Engineer: A phenylalanine sits midway along a helix of our target, among other nonpolar side chains. The protein is a CBF/NF-Y/archaeal histone domain-containing protein from Emiliania huxleyi, possibly just one domain of it.

The target sequence is: MSLPIRGVRHVMAHTISTEPRAALSEDAVEAVQVCTGEFLSLLVSEARQRVAREGRDAVTEADLLAVLNTLGFRGFTDSLKSHLQR

The starting minibinder, 85 residues long, is: MRELLLRYADFFERFADELEAAGNPMAAERMRIAIRYLRKVIDILGDDEDLSEDERRRKRAKVRAAKAERLRERAEDDRRRRRAQ

The two are predicted to dock like this:
């Protein structure tokens, strides 16, 4: 649990809460949170595999960003980098 | 509201597609199980804003059923992964 998972979760939750007319029903929010949880778990799993192949033991913020960039999520990674560097 | 939720579903679907393309179809399926749940909730909730109390109650029951189905699918997927190891 030393990964910046809370930062990723915060960025996604903040994006949801700032949308105009974002008064989502409790059920809709829960469903998005379920998807977010799986997304984060799988992202960390991919990063751990990359780190292990490189002979390293710990996953860093740079490893998470590298996985996202490899998967083509540049826009999201820019937002996440800004958040984590604060 | 429906449009916003569909954008989230599309985002997660793209991630699942990329996982599969990267050679991890088991991870992609795990993501897709959650996406199916989200899409079912989107369909159940719809765009209707003027619902009777009975209609709201029925929609909540359908959401609970969809959540239970997602949990069953996730558990089956976990068992398949354990057997593949």
């Amino acid at each position: 649990m030393s990964l910046p998972i809370r930062g990723v979760r915060h960025v996604m939750a903040h994006t949801i809460s700032t949308e105009p007319r974002a008064a989502l029903s409790e059920d809709a929010v829960e469903a998005v949170q379920v998807c977010t949880g799986e997304f984060l778990s799988l992202l960390v799993s991919e990063a751990r595999q990359r780190v292990a192949r490189e002979g390293r033991d710990a996953v860093t913020e740079a490893d998470l960003l590298a996985v996202l960039n490899t998967l083509g999520f540049r826009g999201f990674t820019d937002s996440l980098k800004s958040h984590l560097q604060r | 509201m429906r449009e916003l939720l569909l954008r989230y579903a599309d985002f997660f679907e793209r991630f699942a597609d990329e996982l599969e393309a990267a050679g991890n179809p088991m991870a992609a399926e795990r993501m897709r199980i959650a996406i199916r749940y989200l899409r079912k909730v989107i369909d159940i909730l719809g765009d209707d804003e003027d619902l009777s109390e009975d209609e709201r109650r029925r929609k909540r029951a359908k959401v609970r059923a969809a959540k239970a189905e997602r949990l069953r699918e996730r558990a089956e997927d976990d068992r398949r992964r354990r057997r593949a190891q």

How do they fit together?

Analyst: The structures and outcomes here all come from computation, not experiment. That phenylalanine is the target's Phe39, and it meets Phe11, Phe12 and Phe15 from the binder's first helix. The binder's second helix runs along the target from Ala28 to Leu42, and its third faces the target's acidic Asp27, Glu30 and Glu38.

Engineer: The first trial is Leu45→Tyr, in the binder's second helix. What happens?

Analyst: It ranks about the same, so the start remains the working design. Leucine rests against the target's Ala28, whereas tyrosine lies against Asp27 and hydrogen-bonds to it, apparently an even trade.

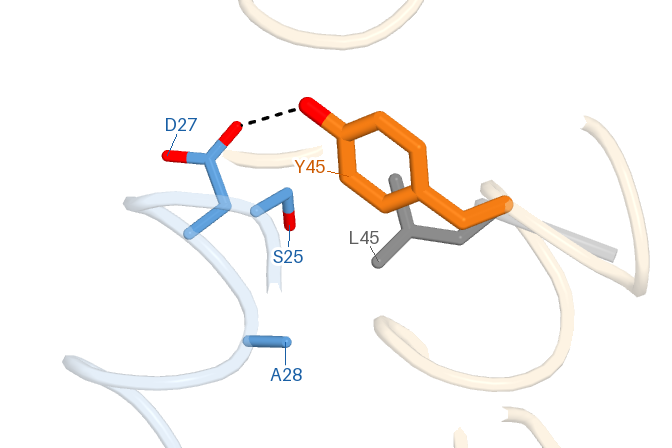
Leu45→Tyr beside target Ser25, Asp27 and Ala28, with the old side chain gray, the new one orange and target residues blue. Each close-up shows one of several predicted models, with close polar atoms joined by dashes; a bond that most other predictions lack is treated as absent in the text.

Engineer: What about Tyr8→Phe, in the first helix?

Analyst: The ranking hardly moves, and tyrosine stays. Both rings touch the target's Val32, and phenylalanine also reaches Met12. The hydroxyl seems dispensable in this design.

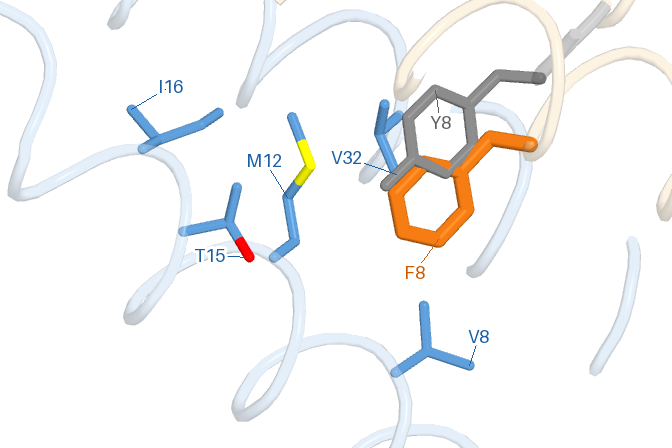
Tyr8→Phe with target Met12, Ile16 and Val32.

Engineer: And Met26→Phe, in the second helix?

Analyst: It comes out level and is not kept. Neither side chain makes lasting contact with the target. Elsewhere, binder Met1 reaches target Glu19 and binder Tyr8 reaches Met12, to no evident benefit.

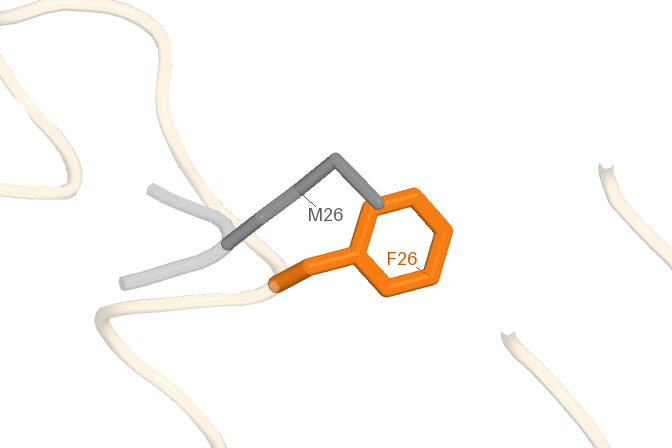
Met26→Phe, with no target residue near enough to draw.

Engineer: How does Glu18→Gly, in the first helix, fare?

Analyst: It is expected to be a stronger binder and becomes the working design. Glutamate lies against the target's Leu71, which glycine only grazes, and binder Phe15 now reaches target Leu43. Removing a charge from the rim of this nonpolar patch may be what helps.

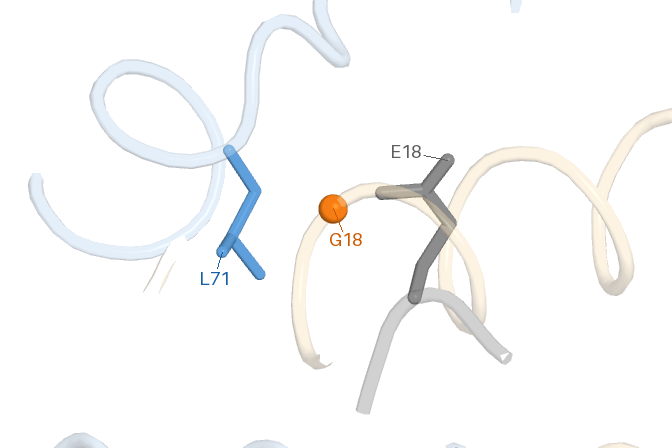
Glu18→Gly beside target Leu71.

Engineer: Suppose we combine Gly18→Ala with Val63→Ile, in the third helix.

Analyst: The pair ranks about the same, so neither is kept. Alanine restores contact with the target's Leu71, while binder Phe15 loses Leu43. Isoleucine meets target Asp27 just as valine does. Being small and uncharged may be enough at position 18, though the second change blurs that reading.

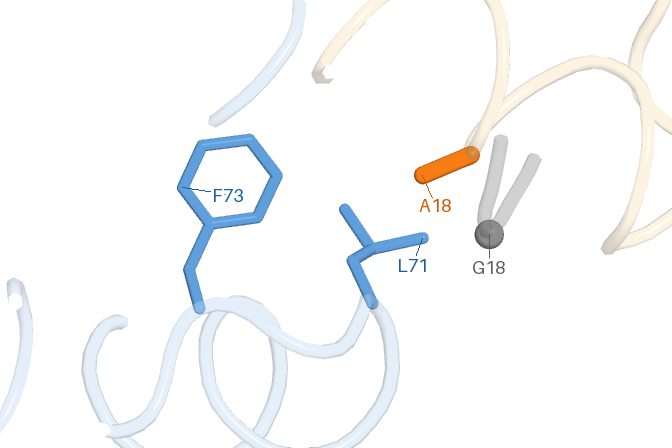
Gly18→Ala with target Leu71 and Phe73.

Engineer: What does Phe15→Arg do in the first helix?

Analyst: It ranks far worse and is dropped. Phenylalanine nestles among the target's Phe39, Leu42, Leu43, Leu71 and Phe73. Arginine keeps Leu71 and Phe73 and hydrogen-bonds to the Leu71 backbone, but gives up the rest. Binder Leu19 and Asn24 also lose target Glu46. A charged, flexible chain is probably a poor filling for this hydrophobic pocket.

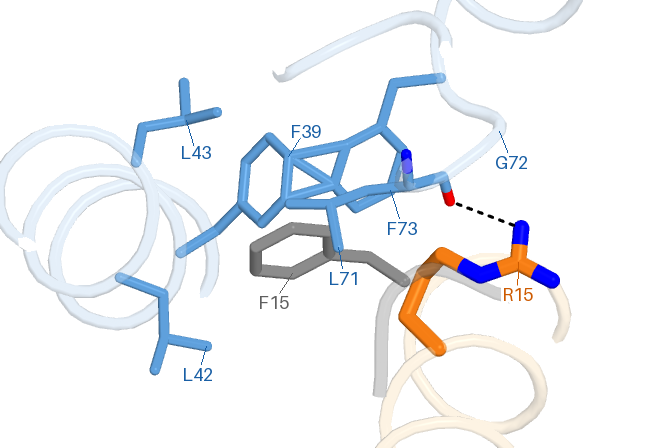
Phe15→Arg among target Phe39, Leu42, Leu43, Leu71 and Phe73.

Engineer: And Met1→Ser, at the binder's amino terminus?

Analyst: This one ranks better, and the working design takes it on. Methionine has no persistent partner, and serine only brushes the target's Glu19, Ala23 and Leu24. Such faint contacts don't explain the gain.

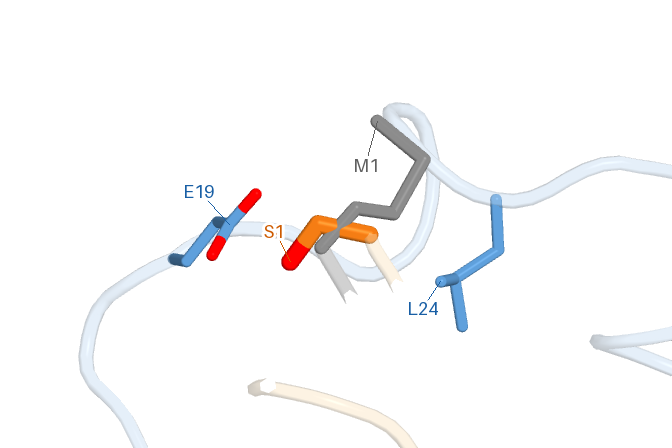
Met1→Ser near target Glu19 and Leu24, with the old binder overlaid on the new pose.

Engineer: How about Met31→Gln, in the second helix, with Val63→Lys?

Analyst: Together they leave the ranking essentially unchanged and are set aside. Methionine touches the target's Cys35, Glu38, Phe39 and Leu42. Glutamine stays against Phe39 and hydrogen-bonds to the backbone of Cys35 and Phe39, perhaps offsetting the lost packing. Lysine gives up valine's contact with target Asp27 and finds no stable replacement.

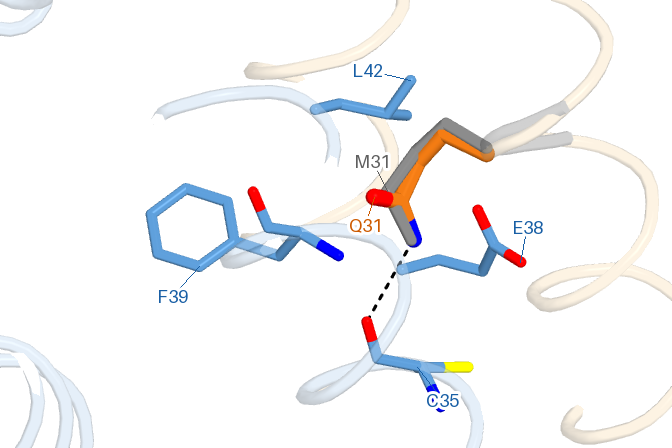
Met31→Gln with target Cys35, Glu38, Phe39 and Leu42.

Engineer: What if Val63→Lys is paired with Arg70→Tyr, also in the third helix?

Analyst: That design is expected to be a stronger binder, and both changes enter the working design. Here Lys63 forms a salt bridge with the target's Asp27. Tyrosine keeps arginine's contact with target Val34 but gives up its salt bridge to Glu38. Binder Tyr8 also gains target Leu24, and binder Lys67 settles against Glu30. Charge pairing and a ring over valine are both plausible benefits, but neither change is tested alone.

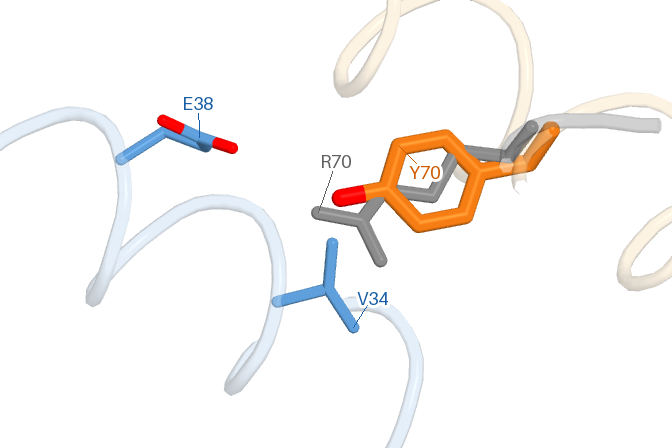
Arg70→Tyr with target Val34 and Glu38.

Engineer: Next is Asn24→Tyr, in the loop after the binder's first helix.

Analyst: It ranks worse, so asparagine stays. Its hydrogen bond to the target's Glu46 gives way to simple contact with a ring, which probably suits a carboxylate less. Binder Lys63 also switches its salt bridge from target Asp27 to Glu30.

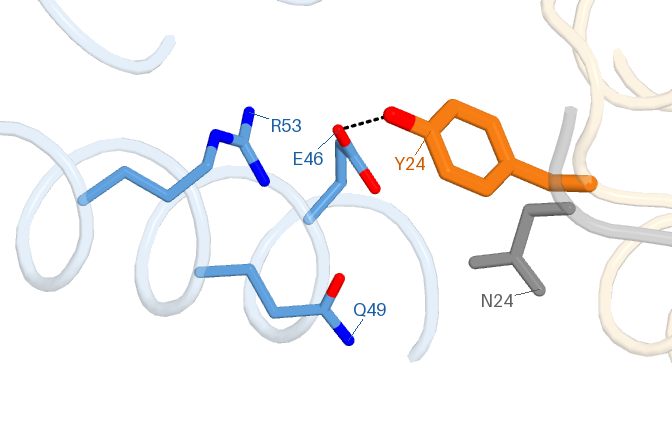
Asn24→Tyr near target Glu46, Gln49 and Arg53.

Engineer: And the binder's Arg30→Thr, in the second helix?

Analyst: A weaker binder is expected, and the change is discarded. Arginine lies along the target's Glu38 and Leu42 and forms a salt bridge with Glu38. Threonine retains only Leu42, so it probably lacks the reach and charge this spot favors.

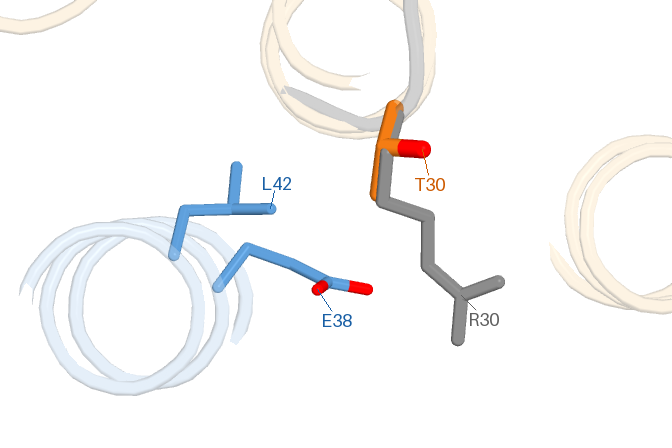
Arg30→Thr with target Glu38 and Leu42.

Engineer: What comes of Phe15→Tyr together with Tyr37→Val, in the second helix?

Analyst: The pair ranks far worse and is not kept. Tyr15 hydrogen-bonds to the backbone of the target's Leu43 but loses phenylalanine's packing with Leu42 and Leu43. Valine loses Tyr37's hydrogen bond to target Glu30 and its contacts with Ala31 and Val34. Either change, or both, could account for the drop.

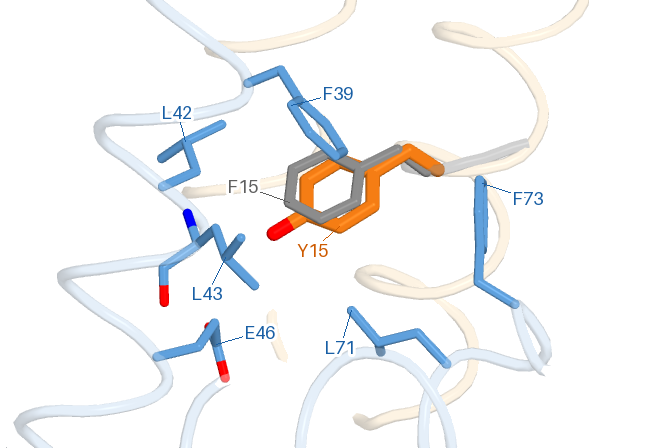
Phe15→Tyr among target Phe39, Leu42, Leu43, Leu71 and Phe73.

Engineer: And Tyr37→Gln on its own?

Analyst: It ranks worse, and tyrosine remains. Glutamine still touches the target's Ala31 and Val34, but hydrogen-bonds to the Ala31 backbone instead of Glu30. That suggests a role for tyrosine's broad ring, its reach to Glu30, or both.

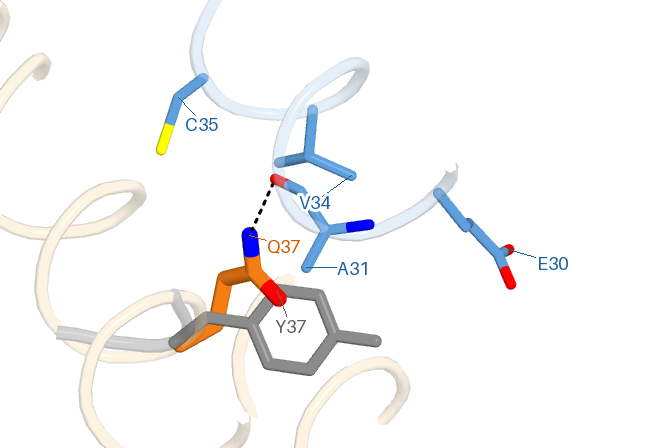
Tyr37→Gln with target Glu30, Ala31 and Val34.

Engineer: How do Leu5→Met and Phe11→Tyr do together in the first helix?

Analyst: They are expected to make a much weaker binder, and both are dropped. Methionine meets the target's Ala28 as leucine does. Phe11 sits among target Met12, Ile16, Phe39, Phe73 and Phe76, whereas tyrosine leaves them all for Thr15. The hydroxyl may be unwelcome in that nonpolar cluster, although the trial doesn't separate the two changes.

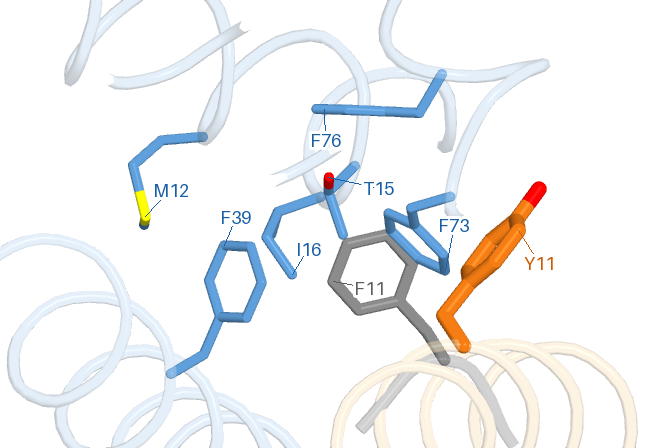
Phe11→Tyr with target Met12, Thr15, Ile16, Phe39, Phe73 and Phe76.

Engineer: What does Tyr8→Phe do in the current working design?

Analyst: This time it ranks worse, so tyrosine is retained. Tyr8 now touches the target's Met12, Ile16, Leu24 and Val32, and phenylalanine misses Leu24. Binder Leu4 also loses target Ser17 and Leu24, and Phe11 loses Ile16. The earlier tie comes before Tyr8 reaches Leu24, so the hydroxyl's value probably depends on its surroundings.

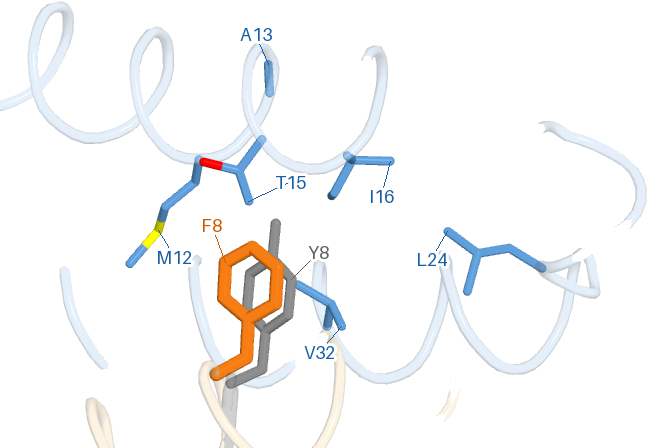
Tyr8→Phe with target Met12, Ile16, Leu24 and Val32.

Engineer: And Leu19→Ile, in the first helix?

Analyst: The design is expected to be a weaker binder, so leucine stays. Both isomers touch the target's Glu46 and Leu71, though binder Arg30 loses target Leu42. Branching nearer the backbone may disturb the fit, but the contacts say little.

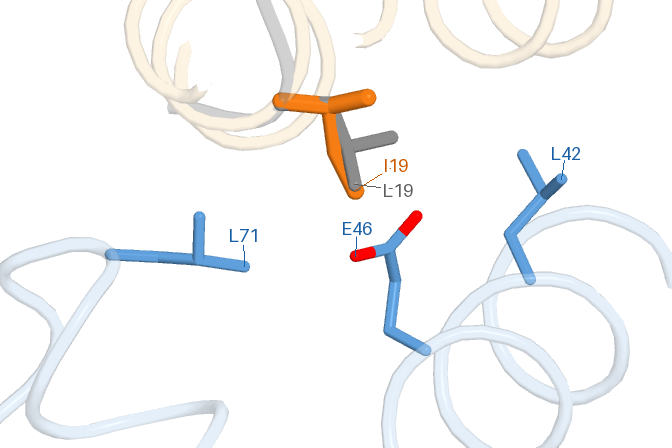
Leu19→Ile with target Leu42, Glu46 and Leu71.

Engineer: What about Ile35→Trp, in the second helix?

Analyst: It ranks worse and is left out. Either residue only skims the target's Cys35. Meanwhile binder Arg14 loses its hydrogen bond to the backbone of target Gly72, Met31 loses Glu38, and Tyr8 loses Leu24. The added bulk may nudge neighbors out of place.

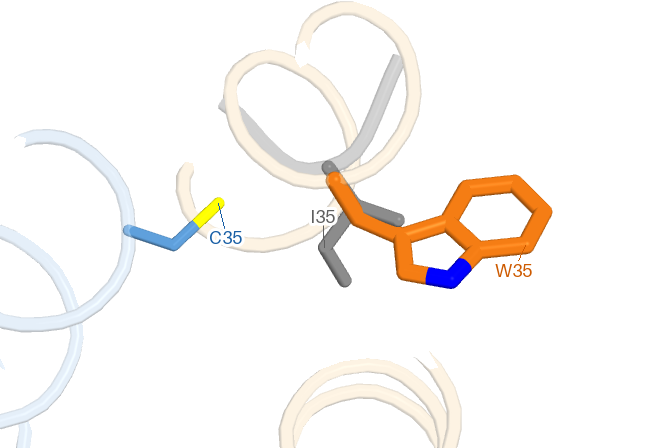
Ile35→Trp near target Cys35.

Engineer: And Arg7→Tyr, in the first helix?

Analyst: Expect a weaker binder, so arginine stays. It lightly touches the target's Ile16 and Thr18, while tyrosine holds no contact. Binder Leu4, Tyr8 and Phe11 lose target Ser17, Leu24 and Ile16 respectively, so the cost may be indirect.

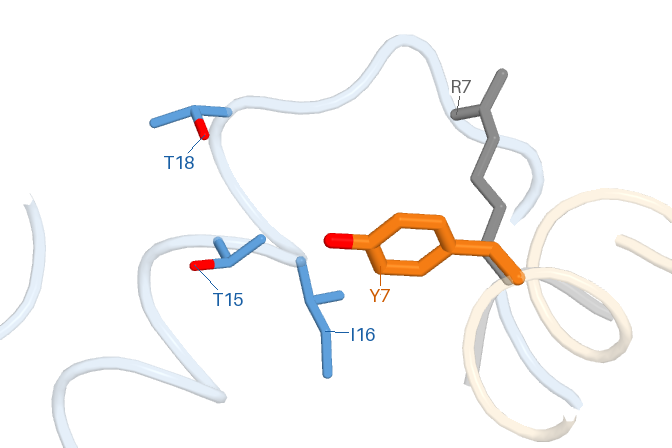
Arg7→Tyr near target Thr15, Ile16 and Thr18.

Engineer: How does Tyr37→Thr fare with Leu38→Tyr, both in the binder's second helix?

Analyst: The combination ranks worse and is not adopted. Threonine loses Tyr37's hold on the target's Glu30, Ala31 and Val34. Tyr38 keeps leucine's contacts with target Ala31 and Cys35 and adds Val32, while binder Ala34 loses Cys35. This fits the other replacements of Tyr37, though Tyr38 may share the cost.

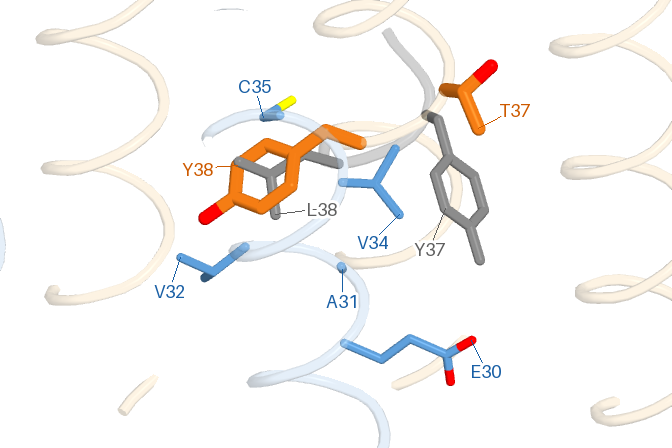
Leu38→Tyr and Tyr37→Thr with target Glu30, Ala31, Val32, Val34 and Cys35.

Engineer: Which design is best overall?

Analyst: The one carrying Met1→Ser, Glu18→Gly, Val63→Lys and Arg70→Tyr. It ranks far better than the start, and its interface is predicted with confidence.

Its sequence is: SRELLLRYADFFERFADGLEAAGNPMAAERMRIAIRYLRKVIDILGDDEDLSEDERRRKRAKKRAAKAEYLRERAEDDRRRRRAQ

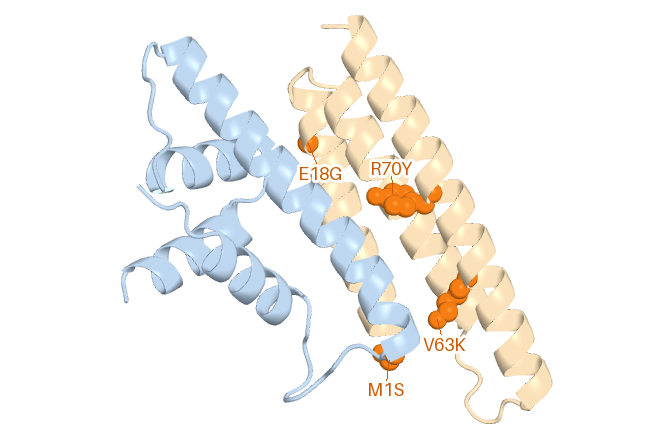
The final complex, with the target pale blue, the binder pale orange and side chains that differ from the start as orange spheres.

Engineer: So what does this target want from a binder?

Analyst: The predictions favor phenylalanines at binder positions 11 and 15, filling the nonpolar surface around the target's Phe39 and Phe73, with Phe12 alongside. Tyr8 extends that patch to target Leu24, and leucine is preferred at binder position 19, beside a small, uncharged residue at 18.

Along the target's acidic edge, they favor matching partners: binder Asn24 for Glu46, Arg30 for Glu38 and Tyr37 for Glu30. Lys63 facing Asp27 and Tyr70 over Val34 are favored as a pair, and serine is preferred at the amino terminus.

They argue against charge at binder position 15, shorter side chains at 30 and 37, tryptophan at 35 and tyrosine at 7 or 24. Less certainly, since those changes come paired with others, they also disfavor hydroxyls on the rings at 11 and 15.